# Editing an antibody Fv against a Mesorhizobium shikimate kinase

The target is shikimate kinase from an unclassified Mesorhizobium, and the sequence used may cover only part of the protein.

Target: MDEKPAKAPTGAPGRVPPAIVVMGVAGCGKSAVGTALAAALGALFIEGDKLHPPENVARMASGQPLTDQLREGWLDAIGERIALSAAQGQGVVAACSALK

Starting Fv: VH: EVQLQESGPSLVKPSQTLSLTCSVTGDSISSKHWSWIRKFPGNKLEYMGYIFDDGDTYYHPSLKSRISITRDTSKNQYYLQLNSVTTEDTATYYCARFSMNYWGQGTSVTVSS VL: DIVLTQSPATLSVTPGDSVSLSCRASQSVSFILHWYQQKSHESPRLLIKYGGIRRSGIPSRFSGSGSGTDFTLSINSVETEDFGMYFCQQSFAALQTFGGGTKLEIK

Predicted structure:
């Protein structure tokens, strides 16, 4: 988790910045869809699959599937980025592999 | 292992300020985000606010005019101040890591004259 | 505010029964919903994250499902240690919120 949350000014009164998660299997185009949607909404795009901790990346590179416990840290990173962006008034679109 | 412990008064008079401390061990408070939660009589939980790793804050809108969350990174502590309390602020107060996987033990606070 | 409505408010069962607890959100929280157990005089204990990820050390009889607005916590073959309060919580919005709770009690 290397990127600091951006501090944005309070948005227009009565508007809540969008938060959207685009989910699907690897290679389904979720990043392309998510990038286009973020651009259309003026929102930050988060590539969720790049937020895996190094141990998850190594395990997947060896061809082994992640357990639920190993996915927890990854999902924490995604969820924290979404919540922090929302708290700072920044819209966000996150692309994320299927949970299972 | 990350551990959190609340400390502060158990009784506060109406119109005064409630001040609580959360002491954190096993993690640096400047590398994570930290929360205050309270549980009212009747088992209602309320997320009061949180402090980010850079010291910026987010507060529950209904508390924003009277809440302050601060920290002292050299003591590895963060703090809750709630001004102008009433009996409706009687609750058990918890500190927790933002990810909610580590909670303090809770401290019971009664607001009474 | 995202309102989380838990049902039923109270669930009376005999040990060995299997049960399901419901949490409905007033708007989509995607997968970012979590389940806690709280016993008397204890802090909340995180059971399930992100709709269905069981925390390490939580018995396999606990499972979670759902996404969007409708979420379920299932307990297969309730044990006596499972009685207590259960809360759902969303961390999708900046203002995080909890459900009103379901009390699981012995019949």
């Amino acid at each position: 988790m290397d990127e600091k949350p951006a501090k944005a000014p309070t948005g227009a009164p009565g508007r809540v910045p969008p938060a959207i998660v685009v989910m699907g299997v690897a290679g389904c185009g979720k990043s392309a869809v998510g990038t286009a949607l973020a651009a259309a909404l003026g929102a930050l795009f988060i590539e969720g699959d790049k937020l895996h901790p190094p141990e998850n990346v190594a395990r997947m590179a060896s061809g082994q599937p992640l357990t639920d416990q190993l996915r927890e840290g990854w999902l924490d990173a995604i969820g924290e980025r979404i919540a922090l962006s929302a708290a700072q008034g920044q819209g966000v679109v996150a692309a994320c592999s299927a949970l299972k | 292992e990350v551990q959190l412990q609340e400390s502060g008064p158990s009784l506060v008079k109406p119109s005064q300020t409630l001040s609580l401390t959360c002491s954190v061990t096993g993690d640096s408070i400047s590398s994570k985000h930290w929360s205050w939660i309270r549980k009212f009589p009747g088992n209602k939980l309320e997320y009061m606010g949180y402090i980010f790793d850079d010291g910026d804050t987010y507060y529950h809108p209904s508390l924003k005019s009277r809440i302050s969350i601060t920290r002292d990174t050299s003591k590895n502590q963060y703090y809750l101040q709630l001004n102008s309390v009433t009996t409706e602020d009687t609750a058990t107060y918890y500190c927790a890591r933002f990810s909610m996987n580590y909670w303090g033990q809770g401290t019971s606070v009664t607001v009474s004259s | 505010d995202i309102v989380l409505t838990q049902s039923p408010a109270t669930l009376s069962v005999t040990p060995g029964d299997s049960v399901s607890l419901s949490c409905r959100a007033s708007q989509s929280v995607s997968f970012i919903l979590h389940w806690y157990q709280q016993k008397s005089h204890e802090s909340p204990r995180l059971l399930i994250k992100y709709g269905g990820i069981r925390r390490s050390g939580i018995p396999s009889r606990f499972s979670g499902s759902g996404s969007g607005t409708d979420f379920t916590l299932s307990i297969n073959s309730v044990e006596t240690e499972d009685f207590g309060m259960y809360f759902c919580q969303q961390s999708f919005a900046a203002l995080q919120t909890f459900g009103g709770g379901t009390k699981l009690e012995i019949k």

The site combines a helical stretch carrying acidic residues (D68, E72, D76, E80) and nonpolar ones (L75, I78, A83, L84, A86, A87) with nearby strand residues A19, V21 and M23. Numbering is sequential along each chain, not an antibody scheme. All structures and changes in binding are computed, not measured.

## 1. Heavy-chain F98L + light-chain S56R

In silico, this pair should lower affinity. Heavy-chain F98 in CDR-H3 rests against target E80 and A83, while light-chain S56 only grazes Q69. The variant cannot be placed reliably. Losing the aromatic ring may matter, but the edits are not separated.

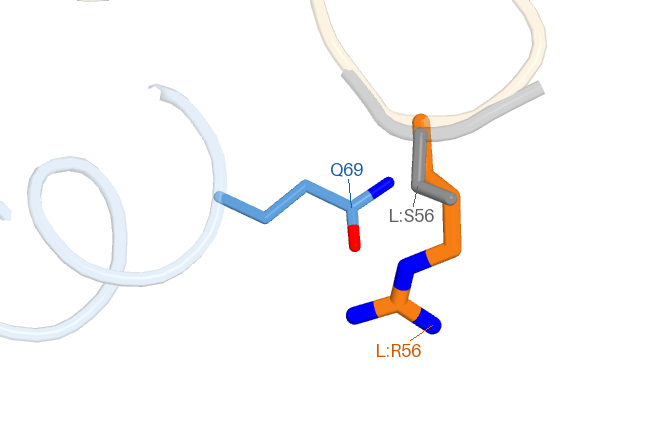
Light-chain S56R beside target Q69, with the old side chain gray, the new one orange and target residues blue. In every panel, a dashed line is a polar contact in that particular model; the discussion ignores those that don't recur across predictions.

## 2. Light-chain A94L

With A94L, predicted binding comes out weaker than for the best design so far, still the starting Fv. This CDR-L3 alanine sits against target A86. Leucine gives no dependable binding geometry, suggesting little room for a larger side chain.

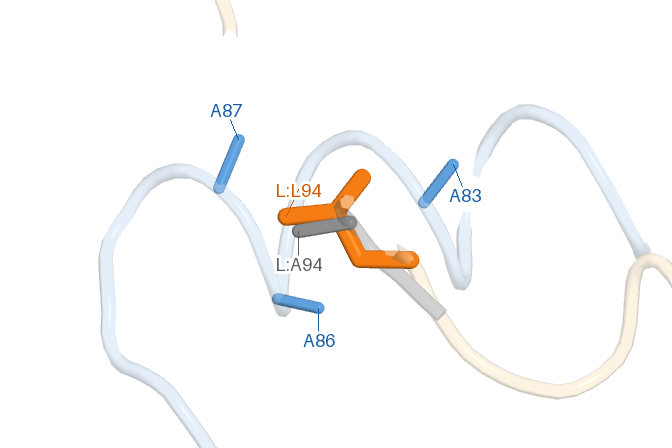
Light-chain A94L with target A83, A86 and A87.

## 3. Heavy-chain F52G + light-chain S30G + K49M + S56M

These edits shift predicted binding unfavorably. Heavy-chain F52 covers target L84 and A87, light-chain S30 meets V21, and light-chain K49 forms salt bridges with E72 and D76. The variant's placement is uncertain, and removing either the ring or the charge could contribute.

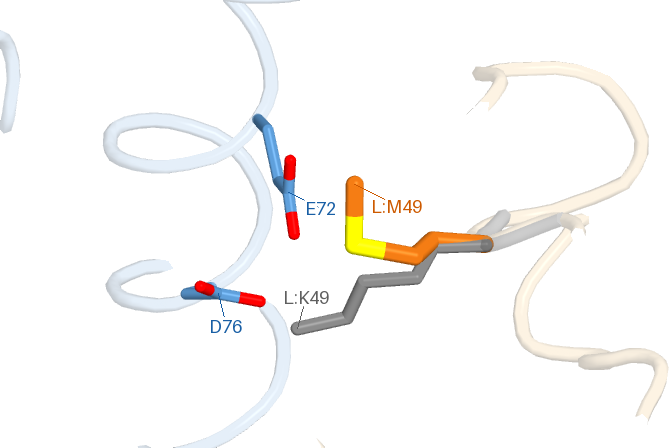
Light-chain K49M overlaid on the earlier pose, with target E72 and D76.

## 4. Heavy-chain F98Y + light-chain Y50R + R55D + F92Y

In silico, this set should lower affinity. Light-chain Y50 lies against target L75 and D76, hydrogen-bonding to their backbone and the D76 side chain. Arginine may not reproduce that fit despite its complementary charge, though no trustworthy pose emerges and the other edits could be responsible.

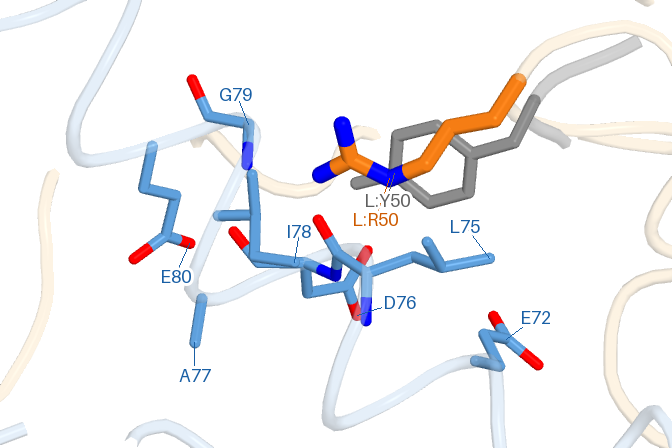
Light-chain Y50R overlaid on the earlier pose, with target residues including L75 and D76.

## 5. Heavy-chain S99N

With S99N, modelled binding comes out stronger, and the edit is carried forward. The CDR-H3 serine has no lasting target contact, whereas asparagine just reaches D76 and E80. A longer, neutral polar group plausibly suits these carboxylates, although such light contact explains little.

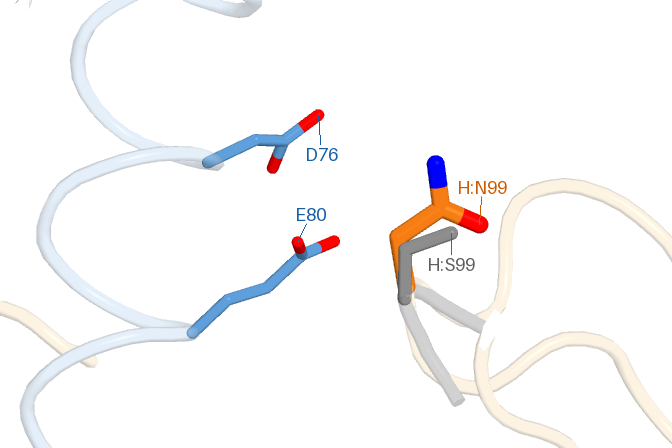
Heavy-chain S99N with target D76 and E80.

## 6. Heavy-chain N99D + light-chain F31L

This pair shifts predicted binding very unfavorably. Aspartate would put negative charge beside target D76 and E80, while leucine replaces a ring touching V21, M23 and L75. Repulsion is a reasonable but untested explanation, since the variant has no reliable placement.

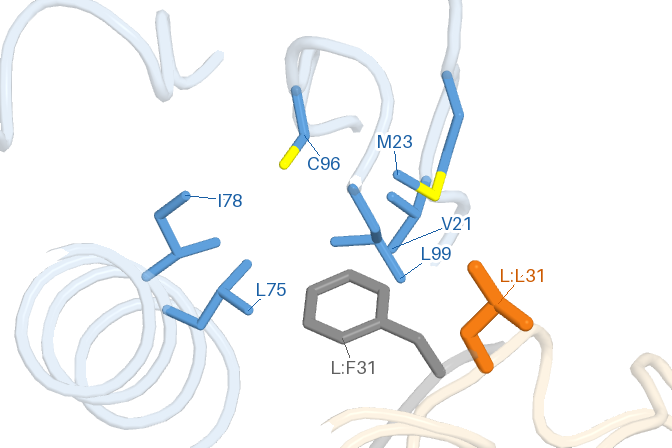
Light-chain F31L with target residues including V21, M23 and L75.

## 7. Light-chain F31I + I32F + F92L + A94G

In silico, these edits should raise affinity, and all are kept. In CDR-L1, I31 retains target M23 and L75 but gives up V21. The new F32 nestles against V21 and I78, where isoleucine only brushed G79 and I82. In CDR-L3, L92 keeps A19 but loses I82, and G94 merely skims V16 and A86. Moving the ring along CDR-L1 may cover the hydrophobic patch better, but no edit is isolated.

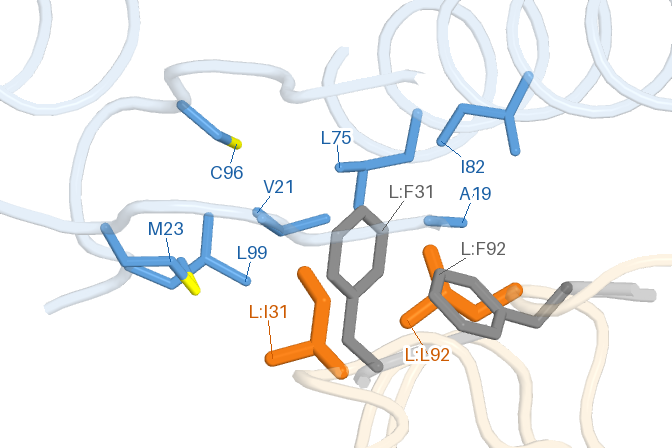
Light-chain F31I + F92L with target residues including A19, V21, M23 and L75.

## 8. Heavy-chain F98K

With F98K, predicted binding comes out weaker than for the best design so far. Phenylalanine's contacts with target E80 and A83 dwindle to a glancing touch on A83. Lysine forms no salt bridge, and a new hydrogen bond from heavy-chain H33 to E80 apparently fails to compensate.

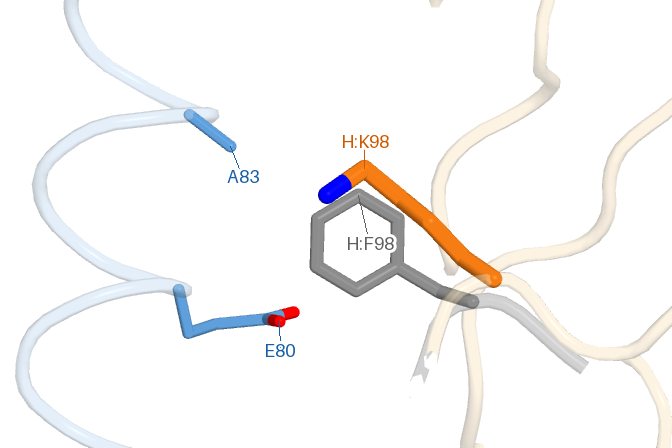
Heavy-chain F98K with target E80 and A83.

## 9. Heavy-chain Y58K + light-chain Y50G

This pair shifts modelled binding unfavorably. Heavy-chain position 58 trades target A86 and A87 for Q88, and light-chain G50 loses the tyrosine's packing and hydrogen bonds. The Fv moves, gaining heavy-chain contacts around L84, A87 and Q88 but losing others with E80 and M23. One or both tyrosines probably help hold its orientation.

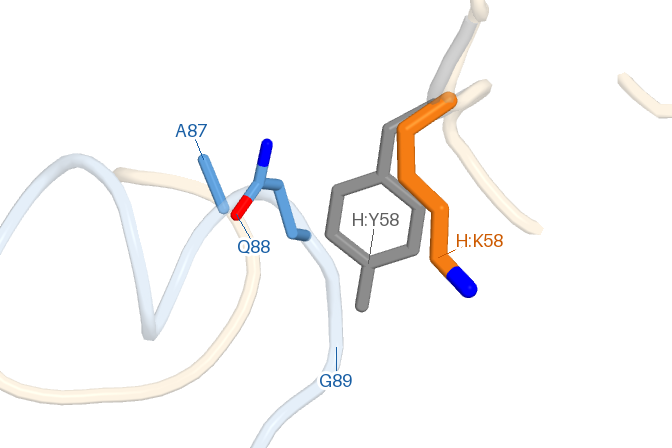
Heavy-chain Y58K with target A87, Q88 and G89, the old binder overlaid on the new pose.

## 10. Light-chain K49T

In silico, K49T should lower affinity sharply. This framework lysine pairs with target E72 and D76, and threonine is too short and uncharged to do likewise. The variant has no credible pose, suggesting that these salt bridges anchor the interface.

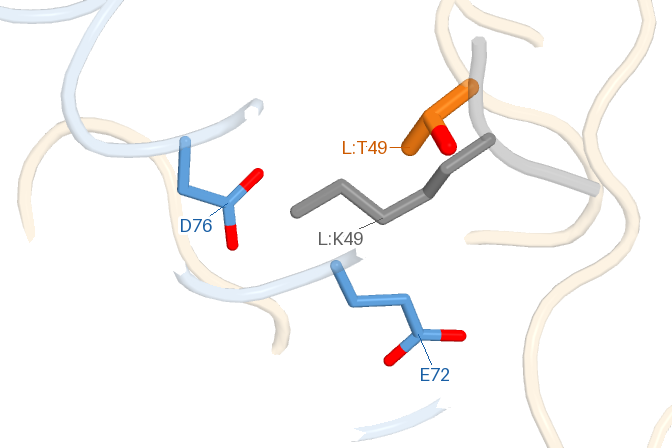
Light-chain K49T with target E72 and D76.

## 11. Heavy-chain D56L + light-chain R55M

With these edits, predicted binding comes out stronger, and both are carried forward. Neither original residue contacts the target consistently. Heavy-chain L56 now rests on target A87, and light-chain M55 lies against E72. Replacing idle charges with nonpolar surface probably extends the interface, though the individual contributions are unknown.

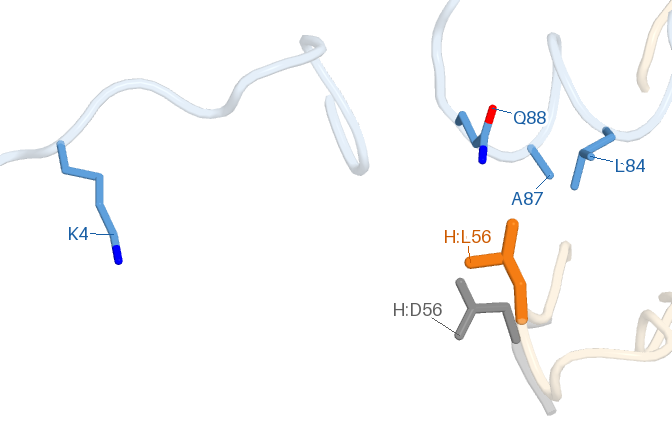
Heavy-chain D56L with target K4, L84, A87 and Q88.

## 12. Heavy-chain L56E + N99S + N101T + light-chain F32M

This set shifts predicted binding very unfavorably. Heavy-chain E56 leaves target A87 and only brushes L84 and Q88, S99 loses the light touch on D76, and position 101 stays out of contact. Light-chain M32 gives up V21 and I78, skimming G79 and I82 instead. Lost hydrophobic packing is a likely contributor.

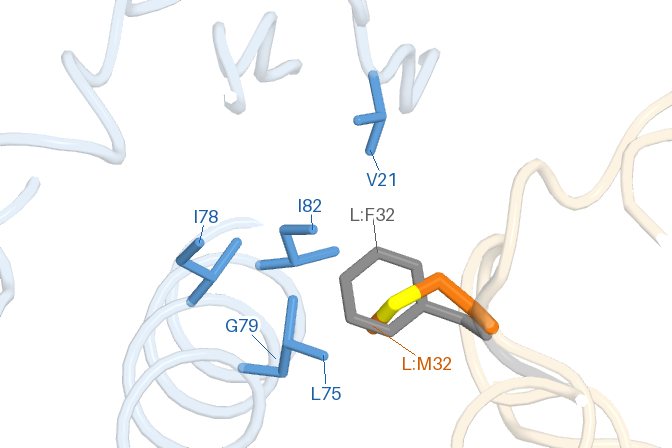
Light-chain F32M with target V21, L75, I78, G79 and I82.

## 13. Heavy-chain F52L + light-chain I31T + Y50S + G94I

In silico, these edits should lower affinity greatly. They shrink the side chains facing target A83, L84 and A87 (heavy-chain F52), L75 and L99 (light-chain I31), and E72, L75 and D76 (light-chain Y50), while adding bulk near A86. The resulting pose is too uncertain to single out a cause.

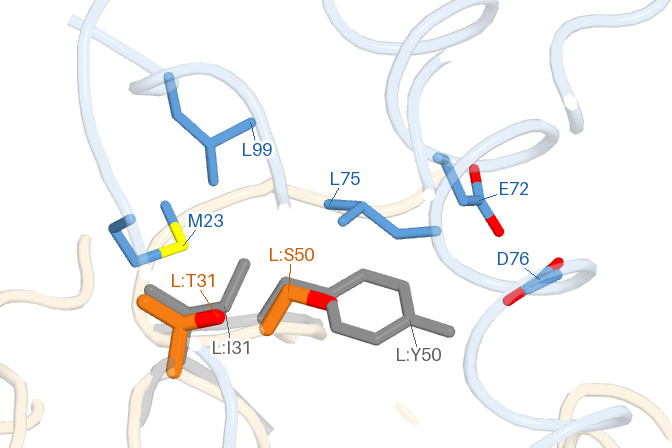
Light-chain Y50S + I31T overlaid on the earlier pose, with target M23, E72, L75, D76 and L99.

## 14. Heavy-chain H33L + light-chain S30R + R54S + L92I

With this set, modelled binding comes out far weaker. Heavy-chain H33 meets target E80, while light-chain S30 and L92 touch V21 and A19; R54 has no persistent contact. Arginine may suit the nonpolar strand poorly, but without a reliable placement this remains conjecture.

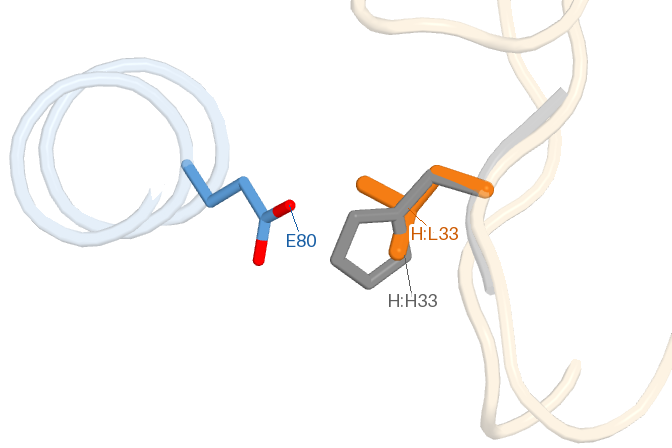
Heavy-chain H33L overlaid on the earlier pose, with target E80.

## 15. Light-chain G94W

G94W shifts predicted binding very unfavorably. Tryptophan presses against target A86, which glycine only grazes, so the added contact does not explain the result. Together with A94L, it suggests that bulk here crowds the interface or strains the loop.

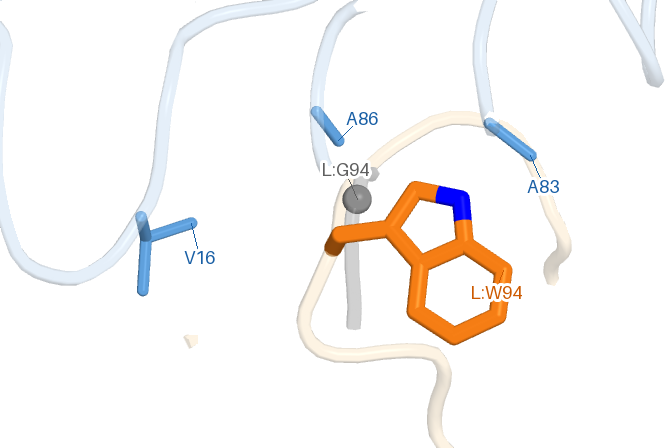
Light-chain G94W with target V16, A83 and A86.

## 16. Heavy-chain L56P + Y58R + light-chain I31Q + F32L

In silico, these edits should lower affinity markedly. The original heavy-chain pair covers target A86 and A87, and the light-chain pair covers V21, L75, I78 and L99. The variant cannot be positioned with confidence, perhaps because both nonpolar patches lose a ring and face more polar side chains.

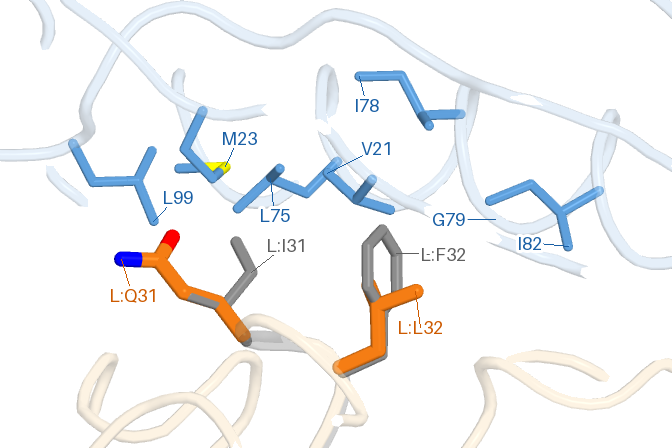
Light-chain F32L + I31Q overlaid on the earlier pose, with target residues including V21, L75, I78 and L99.

## 17. Light-chain I53T

With I53T, predicted binding comes out weaker than for the best design so far. The CDR-L2 isoleucine spans target D68, R71 and E72, whereas threonine keeps only D68. Even these charged residues appear to offer useful surface to a larger aliphatic side chain.

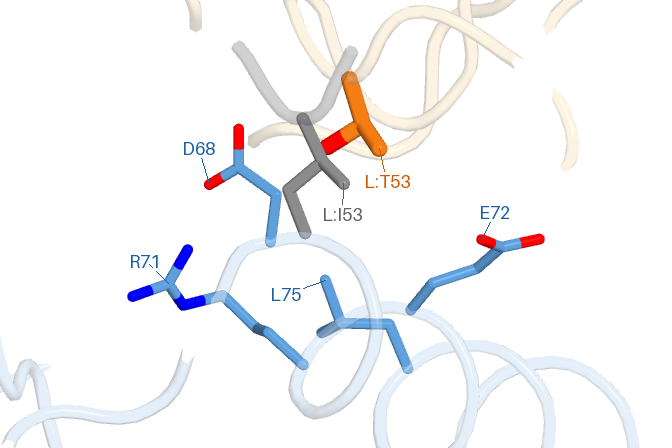
Light-chain I53T with target D68, R71, E72 and L75.

## Resulting design and target preferences

The best design overall comes from round 11 and carries heavy-chain D56L + S99N and light-chain F31I + I32F + R55M + F92L + A94G. It is predicted to bind far better than the starting Fv, with moderate confidence in the modelled interface.

Final Fv: VH: EVQLQESGPSLVKPSQTLSLTCSVTGDSISSKHWSWIRKFPGNKLEYMGYIFDDGLTYYHPSLKSRISITRDTSKNQYYLQLNSVTTEDTATYYCARFNMNYWGQGTSVTVSS VL: DIVLTQSPATLSVTPGDSVSLSCRASQSVSIFLHWYQQKSHESPRLLIKYGGIRMSGIPSRFSGSGSGTDFTLSINSVETEDFGMYFCQQSLAGLQTFGGGTKLEIK

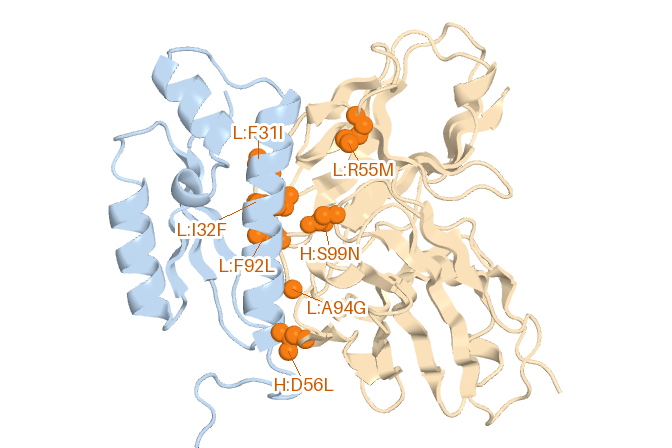
The final complex, with the target pale blue, the binder pale orange and side chains that differ from the start as orange spheres.

Single edits give the clearest guidance. The predictions favor light-chain K49 opposite target E72 and D76, aliphatic light-chain I53 across D68, R71 and E72, aromatic heavy-chain F98 against E80 and A83, neutral polar heavy-chain N99 near D76, and a very small residue at light-chain 94.

Combined edits suggest, less firmly, keeping light-chain Y50 for its hydrogen bonds to L75 and D76, with M55 beside E72. They also favor hydrophobic cover from light-chain I31, F32 and L92 over A19, V21, L75, I78 and L99, and from heavy-chain F52, L56 and Y58 over A83, L84, A86 and A87. The predictions disfavor removing the salt bridges, enlarging light-chain 94, and exchanging well-seated nonpolar or aromatic side chains for charged ones, even beside an acidic residue.